Nanobody design against a carrier domain-containing protein

The target is a carrier domain-containing protein from Alphaproteobacteria, or possibly one domain of it.

Target sequence: MRSYAKQIRWSLMVEISDIRDVLKSLESLKGVVDTLSDDDDLFEKGLDSFGSVQLMLALEERFDIEFPDSALGRRSFSTIRIIRDTVAGLRQQEAA

Starting nanobody, numbered sequentially rather than by an antibody scheme: EVQLVESGGGVVQPGGSLRLSCAASGFSFVRYFMYWYRQAAGIERELIASILVLGFINYVDSVKGRFTISRDNSENTMYLQMNSLRAEDTGLYYCAAINYRNFFKPGAKPDYWGQGTLVTVSS

In silico complex, binder last:
Amino acid sequence: MRSYAKQIRWSLMVEISDIRDVLKSLESLKGVVDTLSDDDDLFEKGLDSFGSVQLMLALEERFDIEFPDSALGRRSFSTIRIIRDTVAGLRQQEAA
Amino acid sequence: EVQLVESGGGVVQPGGSLRLSCAASGFSFVRYFMYWYRQAAGIERELIASILVLGFINYVDSVKGRFTISRDNSENTMYLQMNSLRAEDTGLYYCAAINYRNFFKPGAKPDYWGQGTLVTVSS
Repeated sequence: MRSYAKQIRWSLMVEISDIRDVLKSLESLKGVVDTLSDDDDLFEKGLDSFGSVQLMLALEERFDIEFPDSALGRRSFSTIRIIRDTVAGLRQQEAA
Repeated sequence: EVQLVESGGGVVQPGGSLRLSCAASGFSFVRYFMYWYRQAAGIERELIASILVLGFINYVDSVKGRFTISRDNSENTMYLQMNSLRAEDTGLYYCAAINYRNFFKPGAKPDYWGQGTLVTVSS
């Protein structure tokens, strides 16, 4: 009956491809995601105001997280890699 | 208790300037899109400027280049710097707020409104 540790470890895995999948669901970026590097600045590549809100909501839904106030800045959403690291860190904090 | 309190309205001549403030309390300010609306007599309230979560800013064409919206998340305050004021800018100015999680909900409208501050531009 004690499988919480295994469930938490599986739920904490966040891969770059998971982030790319979320980005592909956004109208503002879906046509360009396959050409992005993990470190491209998403705002320079077309992430606009509505796309940013959609991204935040999609990440919160997909990963069952809630961004804290300290994460609500442009840097947290600036690249695929930073998004992955931010989300992974939040899932670890919520699991703790 | 949630409050949005506008200040800084007044009487000014055409070409003059005013700076409006909207002080917020009772909610996590950084999570909210913040708006300035204005309402002239006999006209529906109109959105004139917005500053969103992550700092995106939009203006209607009639105020672009003359008005500047900003926010200070550490002071829970939004501002509207109004320059080159015209008689047509006369009206009651409201701040409004919507949580980013509510923005795309059907029928979304601001969660909170201030009481308004009066701006009169007259020669």

All structures and effects on binding described here are computer predictions, not measurements.

Round 1. What happens when the binder's Asn58, in CDR2, is changed to Glu?

Result: The variant comes out about level in the prediction, so the starting sequence remains the working design. Asn58 has no lasting contact with the target, whereas Glu reaches target Ser49 and forms a hydrogen bond. That bond may simply repay the cost of drawing a charged group away from water.

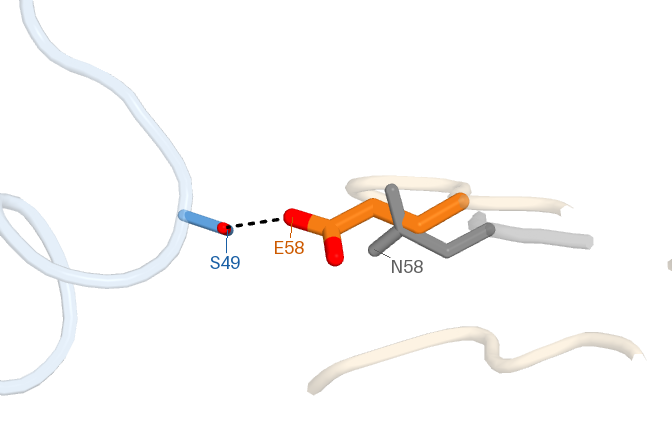
Asn58 to Glu near target Ser49, with the old side chain in gray, the new one in orange and the target in blue. Here and below, any dashes link polar atoms that lie close in one sampled model; a bond that most other predictions lack is treated as absent in the text.

Round 2. How does Phe56 to Ile, also in the binder's CDR2, fare?

Result: It falls far behind in the prediction and is dropped. The Phe ring lies against target Phe43, Asp48, Ser49 and Ser52, while Ile keeps only Ser49. Binder Leu54 also loses its packing against target Arg74. Both side chains are hydrophobic, so this patch probably needs the breadth and reach of a flat ring.

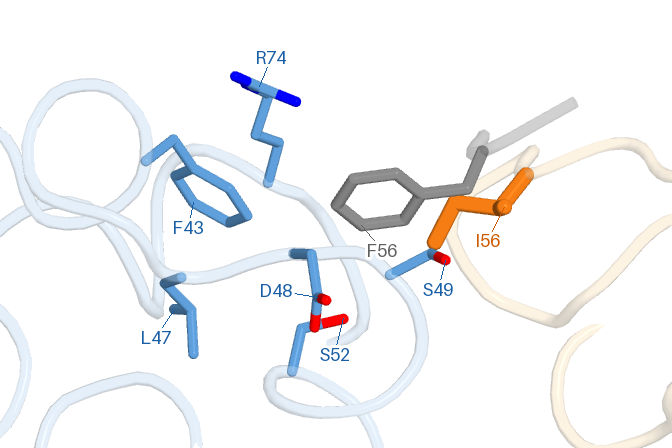
Phe56 to Ile among target Phe43, Leu47, Asp48, Ser49, Ser52 and Arg74.

Round 3. What about Phe29 to Ile in the binder's CDR1?

Result: This replacement comes out ahead in the prediction and enters the working design. Neither residue holds a contact with the target, and the only change elsewhere is that binder Leu54 stops resting against target Arg74. The contacts do not explain the gain, though a smaller side chain might let CDR1 settle differently.

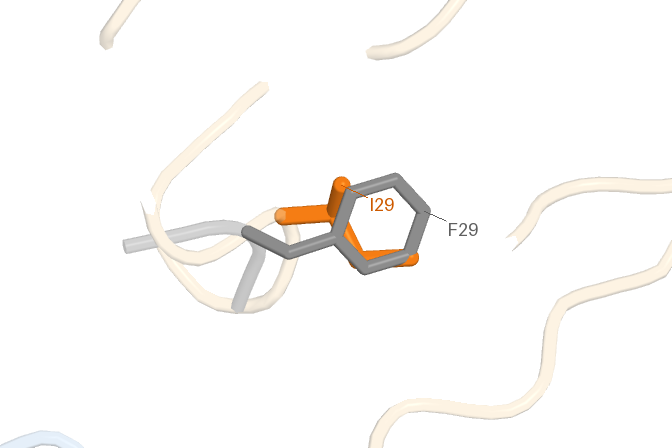
Phe29 to Ile, with no target residue near enough to be drawn.

Round 4. What do Val30 to Ile, Phe33 to Lys and Val53 to Pro do when made together in the binder?

Result: The prediction puts the trio far behind, and it is discarded. Ile30 keeps the contacts with target Asp69 and Leu72, and Pro53 still meets target Met56, but Lys33 gives up the contact Phe33 makes with the target's Val53. Elsewhere, binder Leu52 settles against target Ser49, and binder Arg31 loses its packing with target Asp69.

A charged side chain is a poor partner for valine, and proline can strain a loop, so either could be responsible. This round cannot separate their effects.

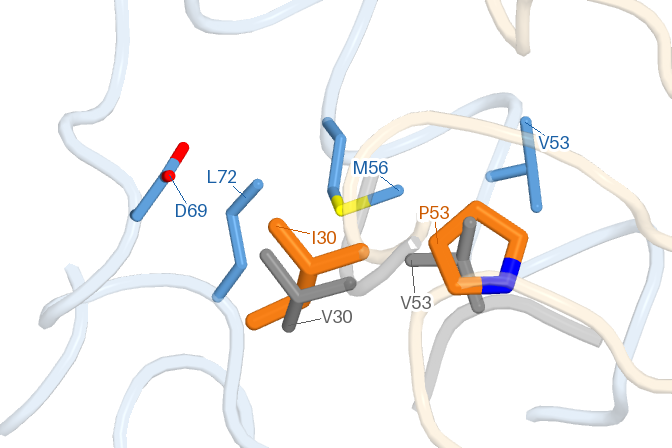
The binder's Val30 to Ile and Val53 to Pro, with target Val53, Met56, Asp69 and Leu72.

Round 5. How does Asn58 to Glu do now that the binder carries Ile29?

Result: It runs about even with the working design in the prediction and is not kept. Where Asn has no stable contact, Glu only grazes target Ser49, apparently too lightly to matter.

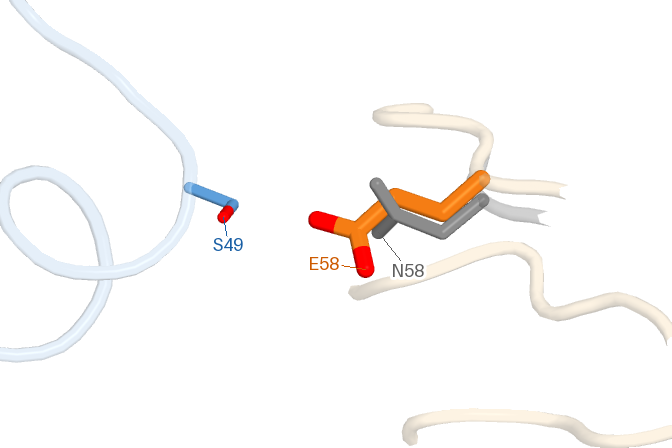
Asn58 to Glu beside target Ser49.

Round 6. What follows from changing Leu54 to Arg in the binder's CDR2?

Result: The variant lands far behind in the prediction, and Leu stays. Leu54 nestles among target Phe43, Met56, Leu72, Gly73 and Phe77 and makes a backbone hydrogen bond to target Arg74. With Arg, the binder cannot be placed reliably, so there are no new contacts to interpret. A long, charged side chain is probably ill suited to this largely hydrophobic pocket.

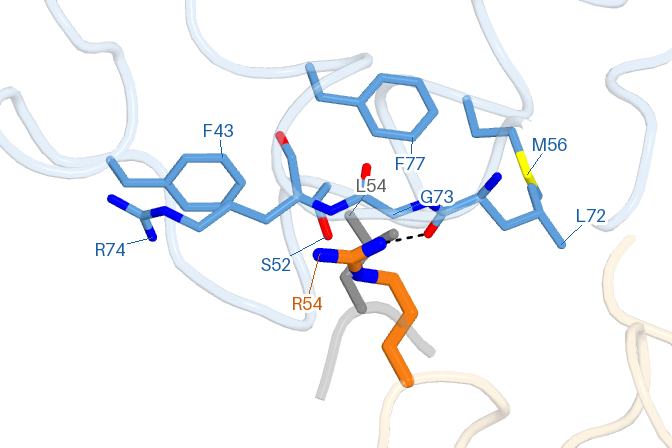
Leu54 to Arg among target residues including Phe43, Met56, Leu72, Arg74 and Phe77.

Round 7. What does the binder's Val30 to Ile do alone?

Result: The two designs are roughly tied in the prediction, so the working design is unchanged. Both side chains lean from CDR1 onto target Asp69 and Leu72. They are similar branched, nonpolar residues, and the extra carbon of Ile seems to fit without finding a new partner.

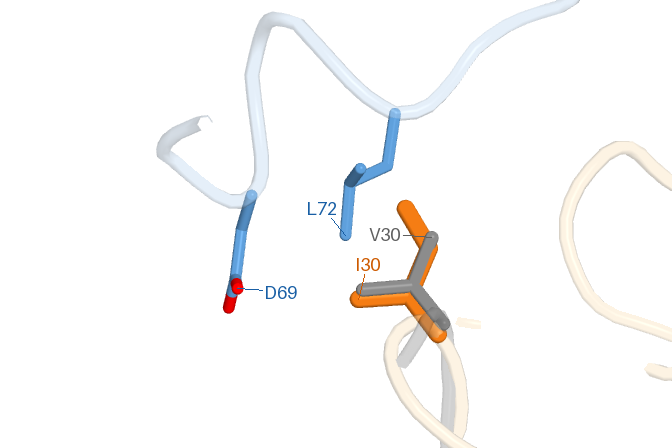
Val30 to Ile next to target Asp69 and Leu72.

Round 8. What if the neighboring binder residue goes from Arg31 to Leu?

Result: It comes out behind in the prediction and is set aside. Arg31 forms salt bridges with target Glu66 and Asp69, hydrogen bonds to the backbone of target Phe67, and lies along Asp69 and Leu72. Leu retains only the Leu72 contact. This acidic target loop appears to favor a positive group that can donate hydrogen bonds, which Leu lacks.

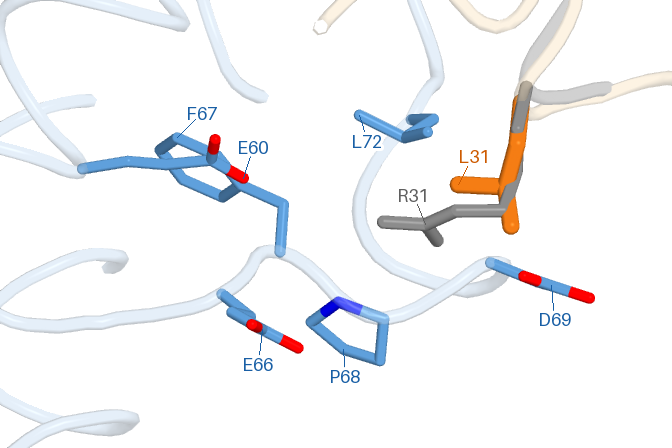
Arg31 to Leu with target Glu60, Glu66, Phe67, Pro68, Asp69 and Leu72.

Round 9. How does the binder respond to Phe56 to Tyr?

Result: Tyr trails in the prediction, so Phe is retained. The ring still meets target Phe43, Ser49 and Arg74, but trades Asp48 for Ser52, which binder Leu54 now touches too. Over in CDR1, binder Ser28 loses its hydrogen bond to target Asp69, and binder Arg31 loses its packing against the same residue. Making room for the added hydroxyl may shift the binder enough to disturb these more distant contacts.

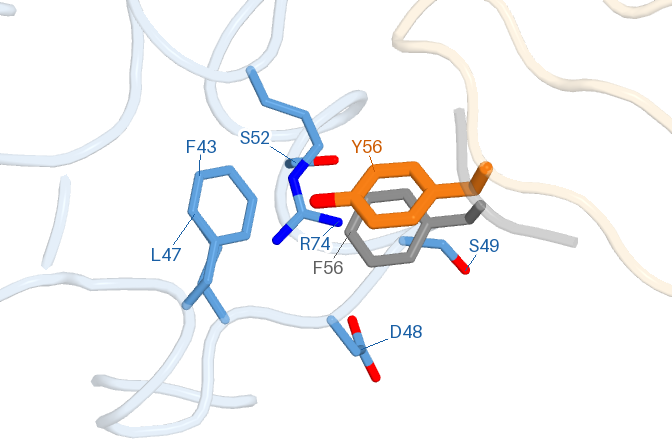
Phe56 to Tyr among target Phe43, Leu47, Asp48, Ser49, Ser52 and Arg74.

Round 10. What is the effect of Leu52 to Ala in the binder's CDR2?

Result: The variant moves ahead in the prediction, and Ala52 joins Ile29 in the working design. Leu52 only brushes target Ser49 and Phe50, and Ala keeps a faint touch on Ser49. Meanwhile, binder Phe103 takes over from binder Tyr100 in contacting the target's Val53. Trimming a bulky side chain that does little at the interface may let the surrounding loops seat better, although the contacts do not establish this.

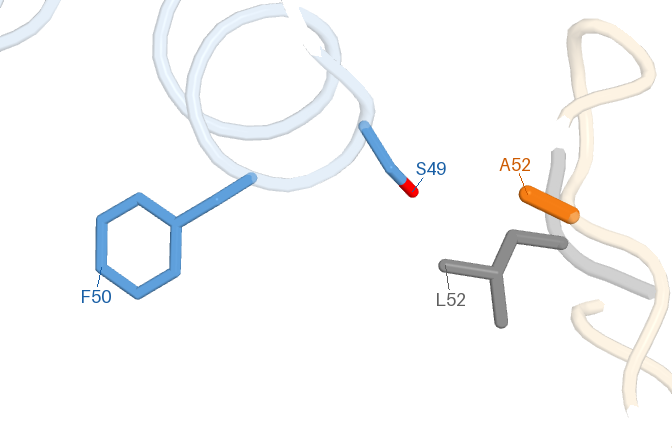
Leu52 to Ala near target Ser49 and Phe50.

Round 11. With Ala52 in place, what does the binder's Asn58 to Glu do?

Result: The prediction leaves it about level, and it is not carried forward. Neither Asn nor Glu holds on to the target here. Binder Arg31 loses its salt bridge to target Glu66 at no evident cost, which suggests that this bridge is a dispensable part of its role.

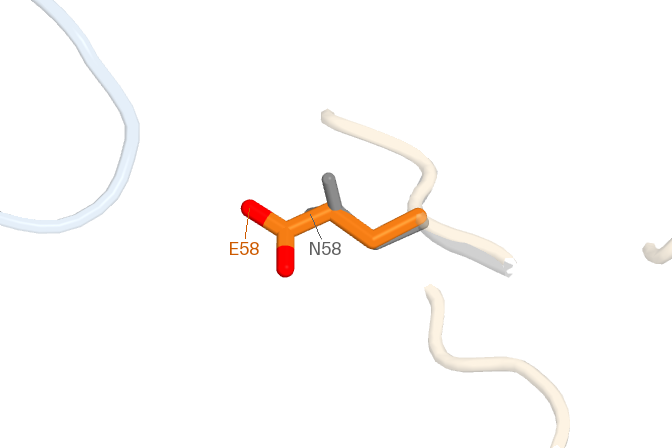
Asn58 to Glu, with no target residue close enough to appear.

Round 12. How does Arg31 to Leu fare in the binder carrying Ile29 and Ala52?

Result: It again falls behind in the prediction, and Arg stays. This time Leu touches both target Asp69 and Leu72, but the salt bridges and the hydrogen bond to target Phe67 are gone. Binder Leu54 gains contact with target Arg74, and binder Tyr100 replaces Phe103 against the target's Val53. As in round 8, nonpolar contact seems unable to stand in for the polar interactions of Arg.

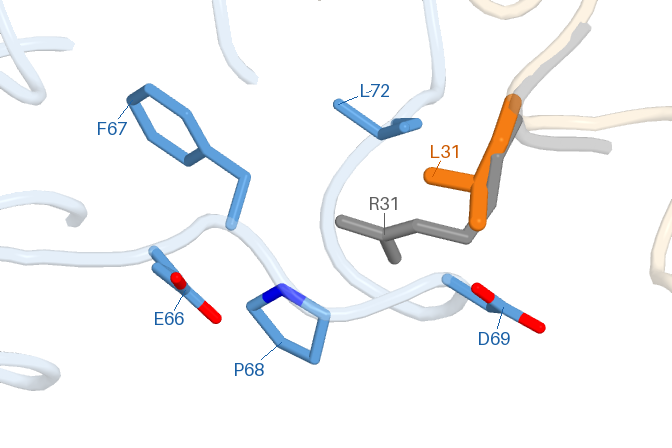
Arg31 to Leu beside target Glu66, Phe67, Pro68, Asp69 and Leu72.

Round 13. What happens with the binder's Leu54 to Ala?

Result: This variant comes out far behind in the prediction and is rejected. Leu54 sits against target Phe43, Met56, Gly73 and Phe77, whereas the Ala variant yields no trustworthy arrangement of the complex. Ala adds no charge, so together with round 6 this suggests that the pocket needs a side chain both nonpolar and large enough to fill it.

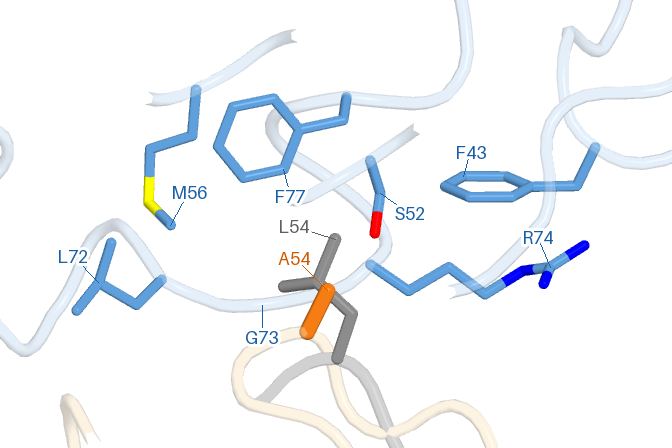
Leu54 to Ala among target residues including Phe43, Met56, Leu72, Gly73 and Phe77.

Round 14. What comes of combining Val30 to Ile, Asn58 to Glu and Ile98 to Leu in the binder?

Result: The combination pulls ahead in the prediction, and all three replacements enter the working design. Val30 at this stage touches only target Asp69, while Ile also reaches Leu72. Position 58 and position 98, in CDR3, have no persistent target contact before or after. Binder Leu54 regains its backbone hydrogen bond to target Arg74.

Ile30 and Glu58 each make little difference alone in earlier rounds, but Leu98 has not been tried alone. The gain could come from it or from the replacements acting together.

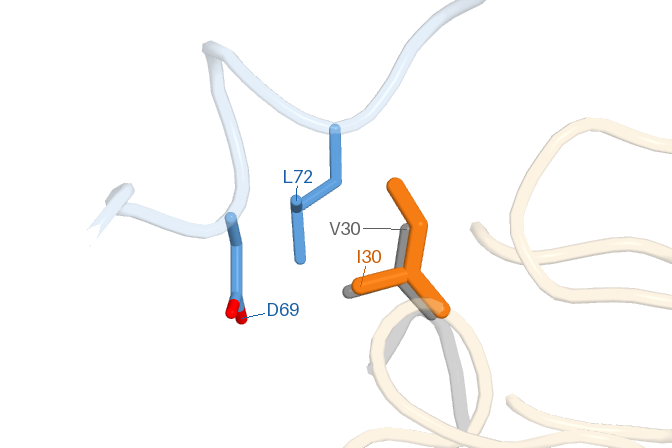
Val30 to Ile with target Asp69 and Leu72.

Round 15. What does Phe103 to Val do in the binder's CDR3?

Result: It keeps pace with the working design in the prediction and is not adopted. Phe103 rests on the target's Val53, while Val rests on target Phe50 instead. Binder Tyr100 picks up the target's Val53 and lets go of Leu72. One hydrophobic contact on this target helix appears to serve about as well as another.

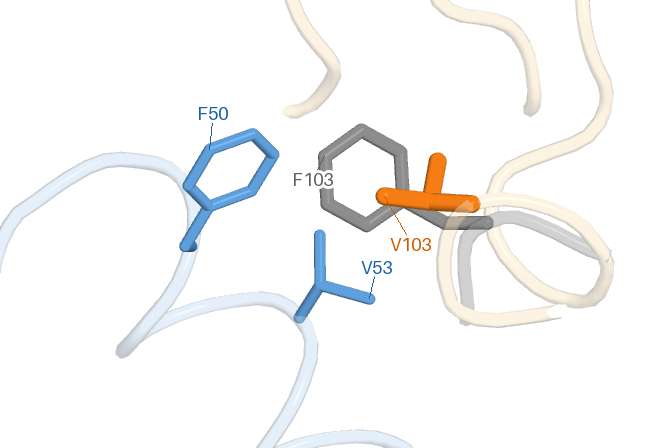
Phe103 to Val near target Phe50 and Val53.

Round 16. And what about Phe103 to Gly at the same binder position?

Result: Gly comes out behind in the prediction, so Phe remains. The contact with the target's Val53 disappears with nothing in its place. Binder Leu54 also loses its backbone hydrogen bond to target Arg74, and binder Tyr100 loses its packing against target Glu60 and Leu72. Since Val is tolerated, the position probably needs some nonpolar bulk rather than a ring specifically. Glycine may also make the loop too flexible.

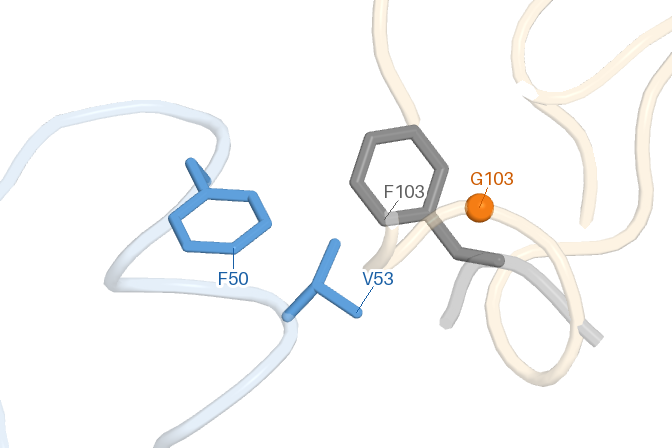
Phe103 to Gly near target Phe50 and Val53.

Round 17. How does Pro110 to Leu, farther along the binder's CDR3, turn out?

Result: The prediction shows essentially no change, and Pro is kept. Neither residue engages the target in a sustained way, which is consistent with the lack of effect.

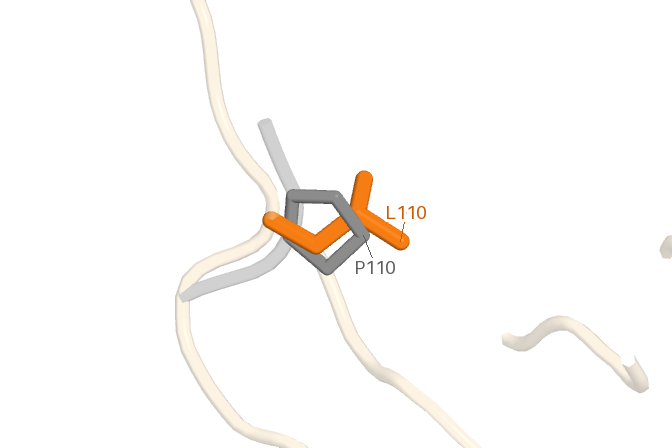
Pro110 to Leu, with no target residue within drawing range.

The best design overall is the working design from round 14, which carries Phe29 to Ile, Val30 to Ile, Leu52 to Ala, Asn58 to Glu and Ile98 to Leu. It comes out far ahead of the starting nanobody in the prediction, and its interface is modelled with confidence.

Final sequence: EVQLVESGGGVVQPGGSLRLSCAASGFSIIRYFMYWYRQAAGIERELIASIAVLGFIEYVDSVKGRFTISRDNSENTMYLQMNSLRAEDTGLYYCAALNYRNFFKPGAKPDYWGQGTLVTVSS

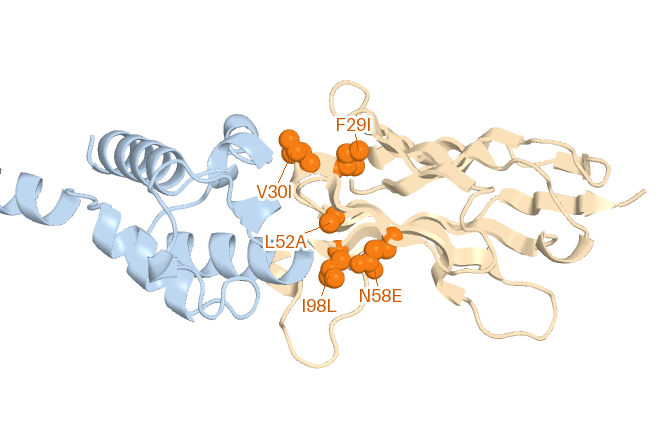
The whole final complex, with the target in pale blue, the binder in pale orange and the side chains that differ from the start as orange spheres.

What does this target want from a binder?

In CDR2, the predictions favor Leu at position 54, filling the hydrophobic pocket at target Phe43, Gly73 and Phe77, and Phe at position 56, lying across target Phe43, Asp48 and Ser49. In CDR1, they favor Arg at position 31, facing the acidic loop around target Asp69. Binder Ser28 adds a hydrogen bond there, and either Val or Ile fits at position 30.

The target helix running from Phe50 to Glu60 is covered mainly by the binder's Phe33, Val53, Tyr100, Phe103 and Phe104. Target Glu60 takes a hydrogen bond from Tyr100 and a salt bridge from binder Arg101. Of these positions only 103 is varied alone, and a nonpolar side chain as small as Val is enough there.

The predictions argue against a charged or tiny residue at binder position 54, Ile or Tyr at 56, Leu at 31, Gly at 103, and the combination containing Lys33 and Pro53. They favor keeping the main contact residues intact while adjusting nearby positions that have little or no contact of their own, as with Ile29 and Ala52.